# A nanobody against ARL16: side chains at the interface

The target is ADP ribosylation factor like GTPase 16 (ARL16) from the bat Myotis myotis, and the sequence used may cover only one domain.

Target sequence: MGPIWPSYYGNCRSLLFMIDASNPTQLSAACAQLLGLLSAEPLAEAQVLILFNKTDLSCYMTVEEMKSLIRLPDIIACAKQNITVADISARTGTGLTQVLRWLQDTHGAG

Starting nanobody: EVQLVESGGGLVQTGGSLRLSCTASGSSIDFIIMGWYRQVPGTQYELVAGISGGGGAFYEDSVKGRFTISRDNAKNTLYLQMNSLKPEDTGMYYCAGVDDSFVGASWGQGTQVTVSS

Predicted starting complex, target first:
């Protein structure tokens, strides 16, 4: 994911976390990053959107298998944050509206 | 740090047109989802239009056929062409984007669109 990710923790009220659904070899590292973010005190009240991106690409592991492997339902159930999950493809536009509406609903600065 | 800067707003008469621009400044960023939102003060943000990196587009029903979203990756710029403008299109227009290099969304500061009778 992003190399400067921790520097954005500040007063974040909305968090998007991206997982590359075409590359399961990175899944363990992505899961560790996710758990670290959900445990961070500055993010304890953040609203979280977890994105599985590149779902249009062929992969030996389905998105549902990836979710099961990291025990995503358990992560969500135990987290303090309100977590939403979206499966998206930037190439095809799958899931575009769900993400845009989540941004609409969670951007509360104004 | 990535900044989104909107421009192109202004005062226009009913039936007129405006073209909004949203330029990303800073590091080279590949936004995978971008969109335009609008807000009248004291109300929730209204999603207007969105576009994916592959070019798929979404429009709210109230703007379909009148607005066109597009992007120019070479200029790192998102556009909203607004035709046949109506007074109900008045508001502060914001662009927002999600990139593949960062966790989080980027939002611009907004550009005012005012449509008079």
């Amino acid at each position: 994911m992003g190399p400067i990710w921790p520097s954005y923790y500040g007063n974040c009220r909305s968090l998007l976390f991206m997982i590359d659904a075409s590359n399961p070899t990175q899944l363990s590292a992505a899961c560790a990053q996710l758990l670290g973010l959900l445990s961070a005190e500055p993010l304890a009240e953040a609203q979280v959107l977890i994105l599985f991106n590149k779902t249009d690409l062929s992969c030996y592991m389905t998105v549902e298998e990836m979710k099961s492997l990291i025990r995503l339902p358990d992560i969500i159930a135990c987290a303090k944050q309100n977590i939403t999950v979206a499966d998206i493809s930037a190439r095809t536009g799958t899931g575009l509206t769900q993400v845009l509406r989540w941004l609409q609903d969670t951007h509360g600065a104004g | 740090e990535v900044q989104l800067v909107e421009s192109g707003g202004g005062l226009v008469q009913t039936g007129g047109s405006l073209r909004l621009s949203c330029t990303a400044s800073g590091s080279s960023i590949d936004f995978i989802i971008m969109g335009w939102y609008r807000q009248v003060p004291g109300t929730q943000y209204e999603l207007v239009a969105g576009i994916s990196g592959g070019g798929g587009a979404f429009y709210e029903d109230s703007v379909k056929g009148r607005f066109t979203i597009s992007r120019d990756n070479a200029k790192n710029t998102l556009y909203l062409q607004m035709n046949s403008l109506k007074p109900e299109d008045t508001g502060m227009y914001y662009c927002a984007g999600v990139d593949d290099s960062f966790v989080g969304a980027s939002w611009g500061q907004g550009t005012q669109v005012t449509v008079s009778s």

Both chains are numbered sequentially, without an antibody numbering scheme. All structures here are predictions, and every change in binding is a computer's assessment of them, not a measurement.

The site comprises a target helix from Leu96 to His107, a loop around Ala90, and a strand bearing Leu16 and Met18. Initially, the nanobody's framework and Ile33 lie against the helix, with its Glu60 forming a salt bridge to target Arg101. Of its binding loops, CDR2 meets target Ala90 and CDR3 follows the strand. Each step modifies the incumbent, the best design so far, and all replacements are in the nanobody.

## 1. Gly35→Leu, Ser52→Ala, Gly54→Pro, Gly56→Phe

Predicted affinity falls sharply, and the starting design stays. No reliable pose emerges, so any explanation is inference. Ala52 lacks the hydroxyl with which serine can bond to the backbone of target Ala90, and Pro54 has no amide hydrogen to donate. Leu35 and Phe56 may also crowd the helix.

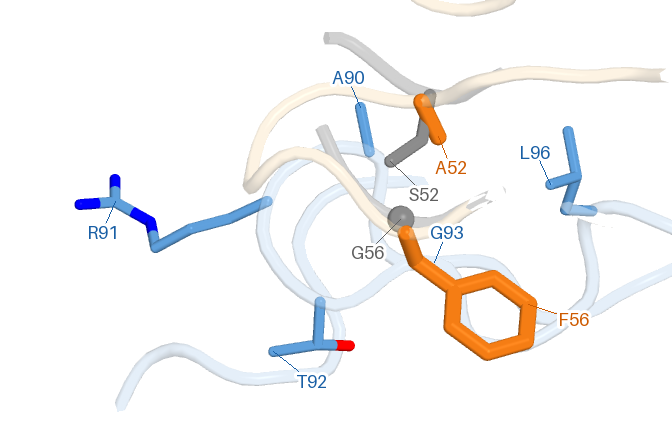
Ser52→Ala and Gly56→Phe, laid onto the earlier pose near target Ala90 and Leu96, with old side chains gray, new ones orange and target residues blue. In every panel, a dashed line is a polar contact in that particular model; some don't hold up in repeat predictions, and the text doesn't count them.

## 2. Gly56→Ala, Phe58→His

Predicted affinity rises, and this pair becomes the incumbent. Phe58 merely rested against target Thr97, whereas His58 hydrogen-bonds to it and packs on target Leu100. A polar ring plausibly suits a spot where a hydroxyl adjoins a leucine. Ala56 only grazes the target, though its contribution cannot be separated.

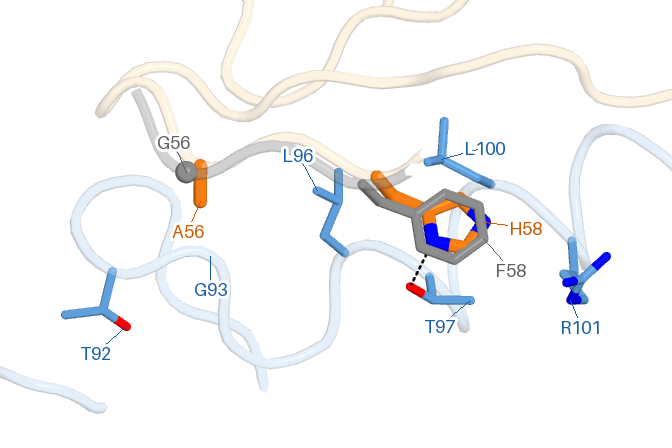
Phe58→His and Gly56→Ala beside target Leu96, Thr97 and Leu100.

## 3. Ile51→Leu, Gly53→Ile, Asp100→Gly, Gly104→Phe

Predicted affinity holds level, so the incumbent remains. Ile53 gains contact with target Ala90, and Phe104 with target Tyr8, Cys12 and Leu15, where the glycines offered little. Leu51 and Gly100 stay peripheral. Framework Trp107 loses its hydrogen bond to target His107, which may offset the extra packing.

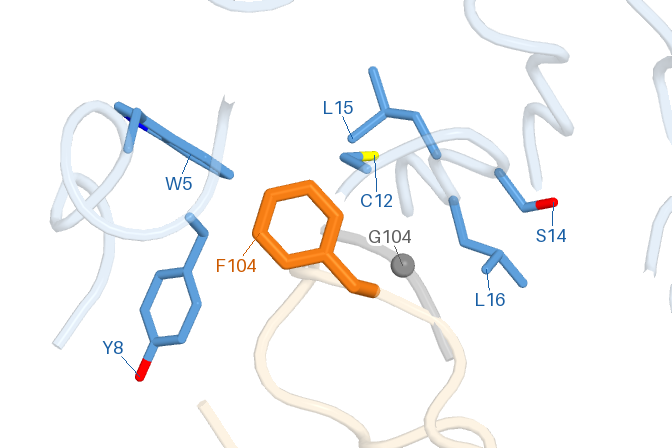
Gly104→Phe near target Tyr8, Cys12 and Leu15.

## 4. Ser52→Thr, Ala57→Thr, Val103→Leu, Gly104→Arg

These replacements raise predicted affinity and are carried forward. Thr52 keeps serine's bond to target Ala90 and adds packing on target Leu96, as its extra methyl group would allow. In CDR3, Leu103 trades valine's contacts with target Ile4 and Leu15 for target Trp5 and a backbone bond to target Leu16. Either could help, while Thr57 and Arg104 make only glancing contact.

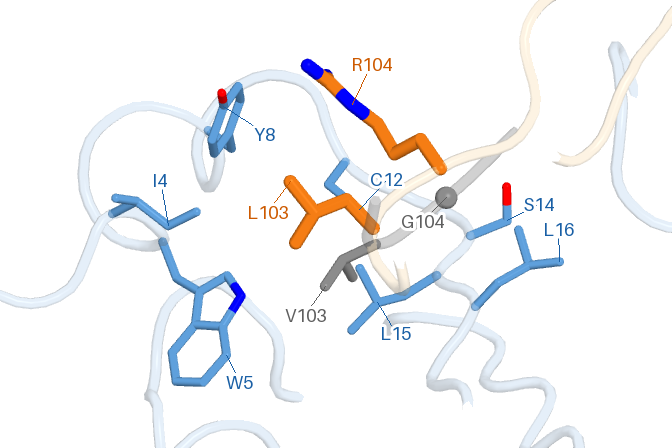
Val103→Leu and Gly104→Arg near target Trp5, Tyr8 and Leu16.

## 5. Gly54→Glu, Leu103→Arg

Predicted affinity is essentially unchanged, and neither is kept. Arg103 preserves the backbone bond to target Leu16 but leaves target Trp5, packing on target Phe17 and Leu37 and hydrogen-bonding to target Gln33. Glu54 exchanges glycine's backbone bond to target Ala90 for packing there and on target Arg91. Gains and losses may cancel.

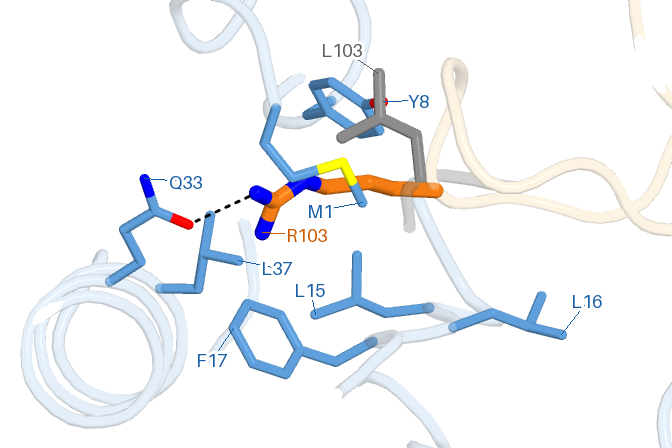
Leu103→Arg among target Phe17, Gln33 and Leu37.

## 6. Ile32→Thr, Gly55→Pro, Asp100→Leu, Leu103→Glu

The variant is set aside as predicted affinity falls. Thr32 gives up isoleucine's packing on target Met18. Glu103 bonds to that methionine's backbone but loses the pairing with target Leu16, and brings a charge to a greasy surface. Pro55 reaches target Arg91, while neighboring Gly54 loses its bond to target Ala90; Leu100 adds little. Several of these changes could be responsible.

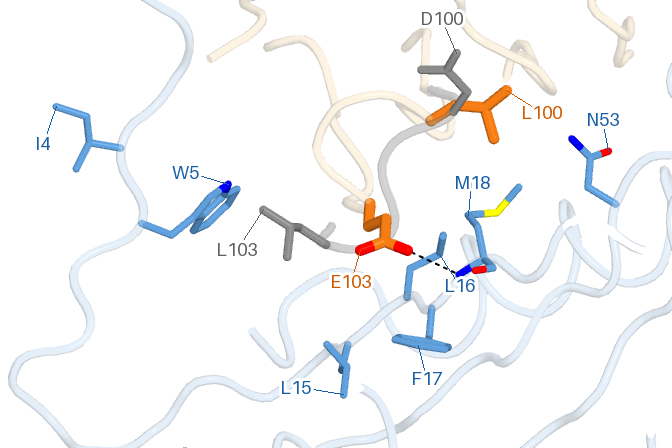
Leu103→Glu and Asp100→Leu near target Leu16, Met18 and Asn53.

## 7. Ile32→Leu, Gly50→Asp, Gly55→Glu, Thr57→Lys

Predicted affinity drops steeply, leaving the incumbent in place. The variant has no dependable pose to inspect. Gly50 lay close to target Leu96 and Leu100, so a carboxylate stranded against those leucines is a reasonable suspect, although CDR2 acquires two other charges as well.

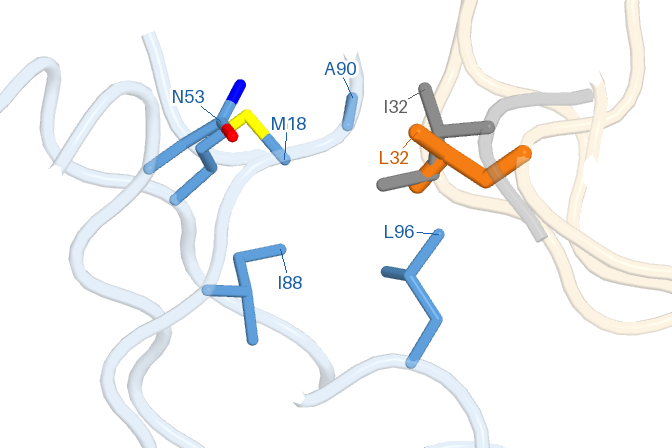
Ile32→Leu near target Met18, Asn53 and Ile88.

## 8. Gly50→Ala, Ala56→Tyr, Asp99→Gly, Asp100→Tyr

Predicted affinity falls, and the set is dropped. Ala50 now packs on target Leu100, Tyr56 on target Thr92, Gly93 and Leu96, and Tyr100 on target Met18 with a bond to target Asn53; Gly99 loses touch. However, the nanobody's Ile33 and His58 each lose a helix contact, and Gly54 its backbone bond. Added bulk seems to displace established contacts.

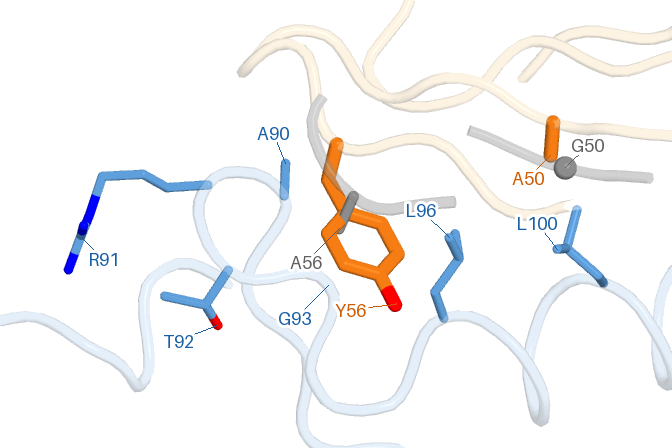
Ala56→Tyr and Gly50→Ala against target Thr92, Gly93, Leu96 and Leu100.

## 9. Ile32→Leu, Gly54→Glu, Asp100→Glu, Phe102→Leu

The incumbent stands, with predicted affinity about the same. Leu32 extends its packing from target Met18 to target Asn53 and Ile88, Glu100 settles on Met18 too, and Leu102 remains marginal. Glu54 forms a salt bridge with target Arg91 in place of glycine's backbone bond. The contacts do not explain the lack of gain, but Leu32 alone is unlikely to account for step 7.

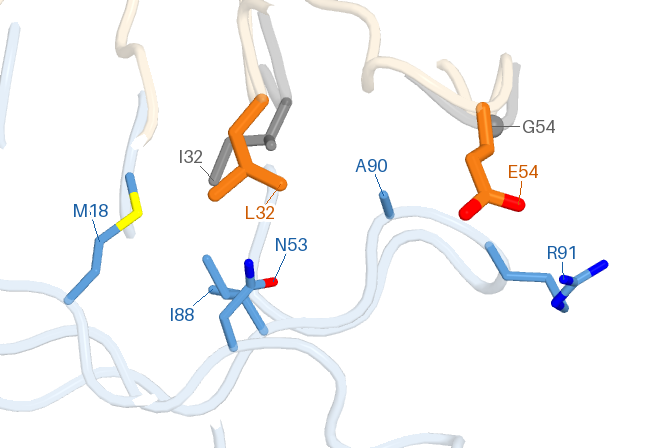
Ile32→Leu and Gly54→Glu near target Met18, Ile88 and Arg91.

## 10. Gly53→Ser, Asp99→Asn, Asp100→Pro, Leu103→Arg

Predicted affinity rises, giving a new incumbent. Pro100 packs on target Met18, which aspartate only brushed. Arg103 lays its long chain on target Leu15, Phe17 and Leu37, bonds to target Gln33 and retains the backbone pairing. Ser53 and Asn99 contribute little contact. Since Arg103 brought no net gain in step 5, removing two negative charges near the methionine, or stiffening the loop, may matter too.

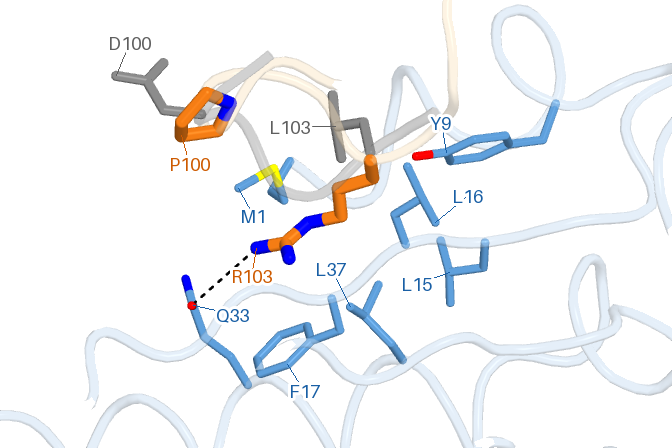
Leu103→Arg and Asp100→Pro near target Leu15, Phe17, Gln33 and Leu37.

## 11. Phe102→Glu, Arg103→Ala

Predicted affinity scarcely moves, and the incumbent is retained. Ala103 loses all of arginine's side-chain contacts but keeps the backbone bond to target Leu16. Glu102 hydrogen-bonds to target Tyr8, which phenylalanine only skimmed. Either that bond compensates, or position 103 works mainly through its backbone.

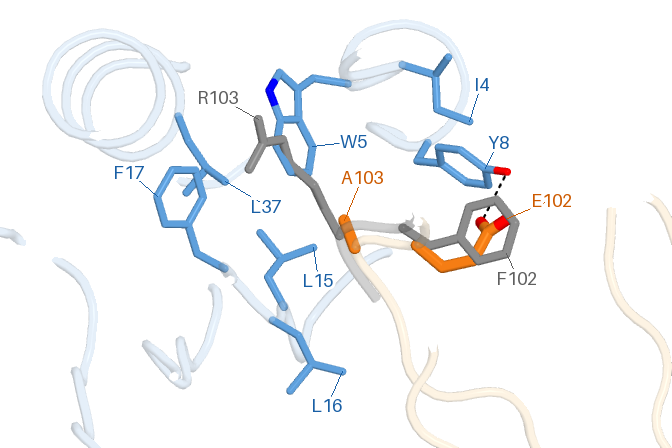
Arg103→Ala and Phe102→Glu near target Tyr8, Leu16 and Leu37.

## 12. Ile33→Ala, Ile51→Arg, Gly54→Ser, Pro100→Ala

Here predicted affinity falls, so nothing is adopted. Ile33 covered target Leu96, Val99 and Leu100, a patch that alanine is too short to fill, and His58 also loses its packing on both leucines. This hydrophobic loss is a likely cause, though Ala100 also withdraws from target Met18 and Ser54 lacks glycine's backbone bond. Arg51 stays peripheral.

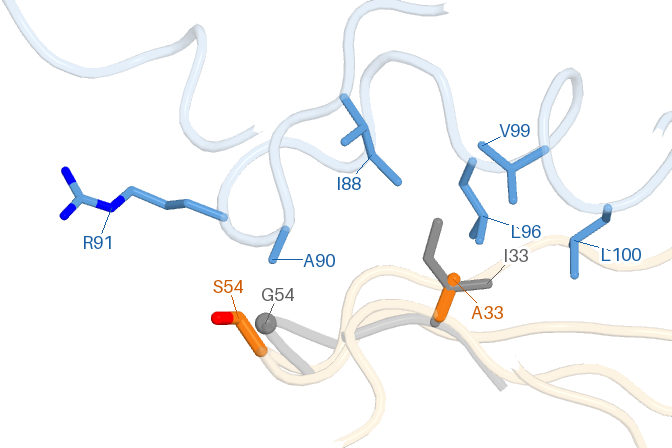
Ile33→Ala and Gly54→Ser near target Ala90, Leu96, Val99 and Leu100.

## 13. Ile32→Leu, Pro100→Glu, Phe102→Leu, Arg103→Leu

No clear change in predicted affinity follows, and the incumbent stays. Leu32 again broadens its packing, Glu100 preserves contact with target Met18, and Leu102 hardly engages. Leu103 loses target Phe17 and Gln33 but holds target Leu15, Leu37 and the backbone pairing. Neither proline nor arginine appears indispensable in this combination.

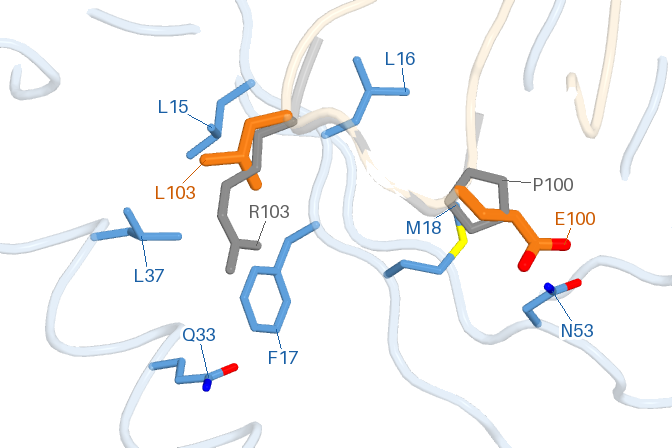
Arg103→Leu and Pro100→Glu near target Leu15, Met18 and Leu37.

## 14. Ala56→Ser, Arg103→Leu

Predicted affinity stays level, and the pair is not kept. Ser56 turns alanine's slight contact into hydrogen bonding with the backbone of target Thr92 and Gly93. Leu103 keeps only target Leu37 and the bond to target Leu16, again suggesting that the backbone matters more than the side chain.

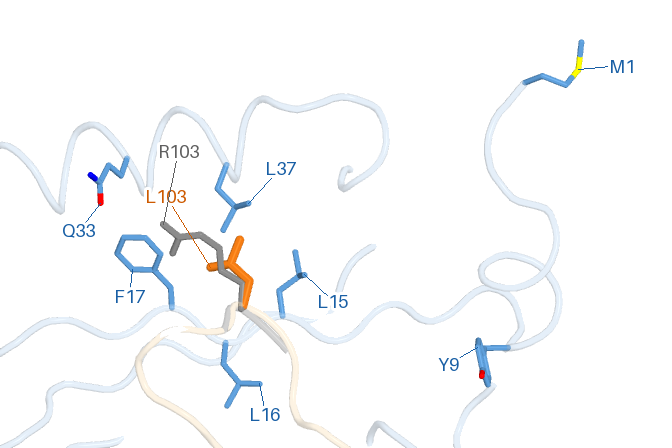
Arg103→Leu near target Leu16, Gln33 and Leu37.

## 15. Gly50→Ser, His58→Glu, Val98→Thr, Pro100→Ser

A large fall in predicted affinity rules this variant out. With no trustworthy pose, only the old contacts offer clues. His58 packed on target Leu96 and Leu100, Val98 on target Leu16, and Pro100 on target Met18. Polar replacements probably suit these oily surfaces poorly, and Ser50 may crowd the helix.

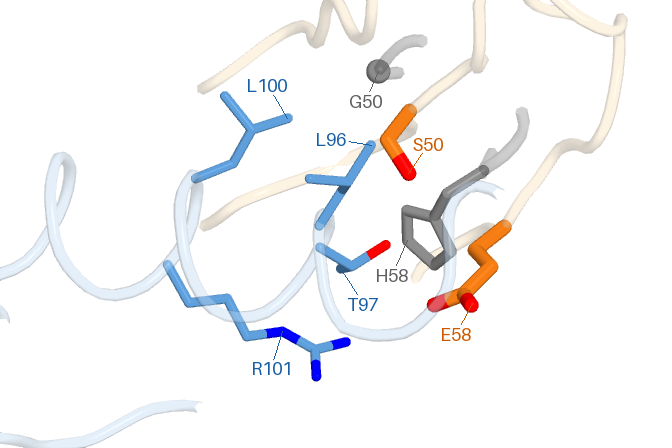
His58→Glu and Gly50→Ser beside target Leu96, Thr97 and Leu100.

## 16. Thr52→Val, Gly54→Phe, Thr57→Val, Arg103→Lys

Predicted affinity falls, and the incumbent survives. Val52 resembles threonine in shape and still packs, but loses the hydrogen bond to target Ala90. Phe54 keeps its backbone bond and reaches target Arg91, while Val57 stays marginal. Lys103 retains only target Leu16 and Leu37, but leucine did likewise without net cost, making the missing hydroxyl at 52 a plausible cause.

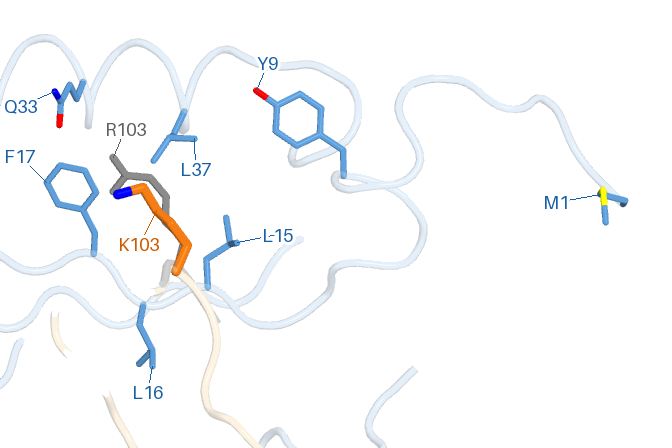
Arg103→Lys near target Leu16, Gln33 and Leu37.

## The resulting design

The best design is that of step 10, which includes the replacements from steps 2 and 4. Its modelled interface is confident, and its predicted affinity is far above the start's.

Final nanobody: EVQLVESGGGLVQTGGSLRLSCTASGSSIDFIIMGWYRQVPGTQYELVAGITSGGATHYEDSVKGRFTISRDNAKNTLYLQMNSLKPEDTGMYYCAGVNPSFRRASWGQGTQVTVSS

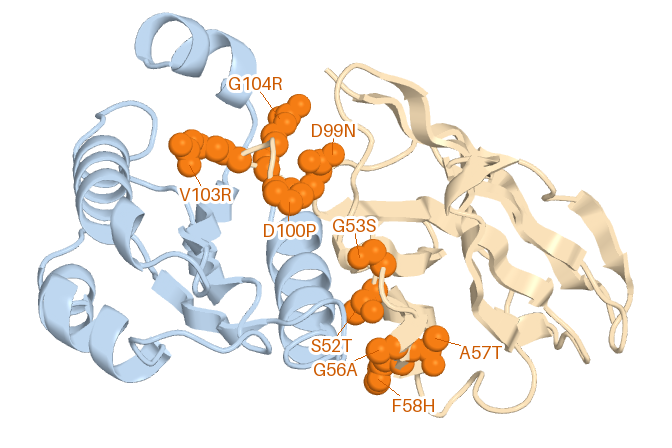
The whole final complex, with the target pale blue, the nanobody pale orange and side chains that differ from the start as orange spheres.

## What the predictions favor

On the target helix, the predictions favor hydrophobic cover of Leu96, Val99 and Leu100 by nanobody Ile33, with His58 combining packing and a hydrogen bond to target Thr97. Framework Tyr37, Tyr45, Leu47, Glu60 and Trp107 complete this face, though none was varied.

At target Ala90, they favor a small hydroxyl-bearing residue at nanobody position 52, with threonine in the best design. Along the strand, they favor nonpolar contact from nanobody Ile32, Val98 and Pro100, and a backbone bond from position 103 to target Leu16, which arginine, leucine and alanine all support.

The changes to avoid are shrinking nanobody Ile33, removing the hydroxyl at 52, enlarging Gly50, adding an aromatic ring at 56, and placing glutamate at 58 or 103. Each occurred only alongside other replacements, so these cautions are inferences. Extra contacts alone often leave predicted affinity no higher.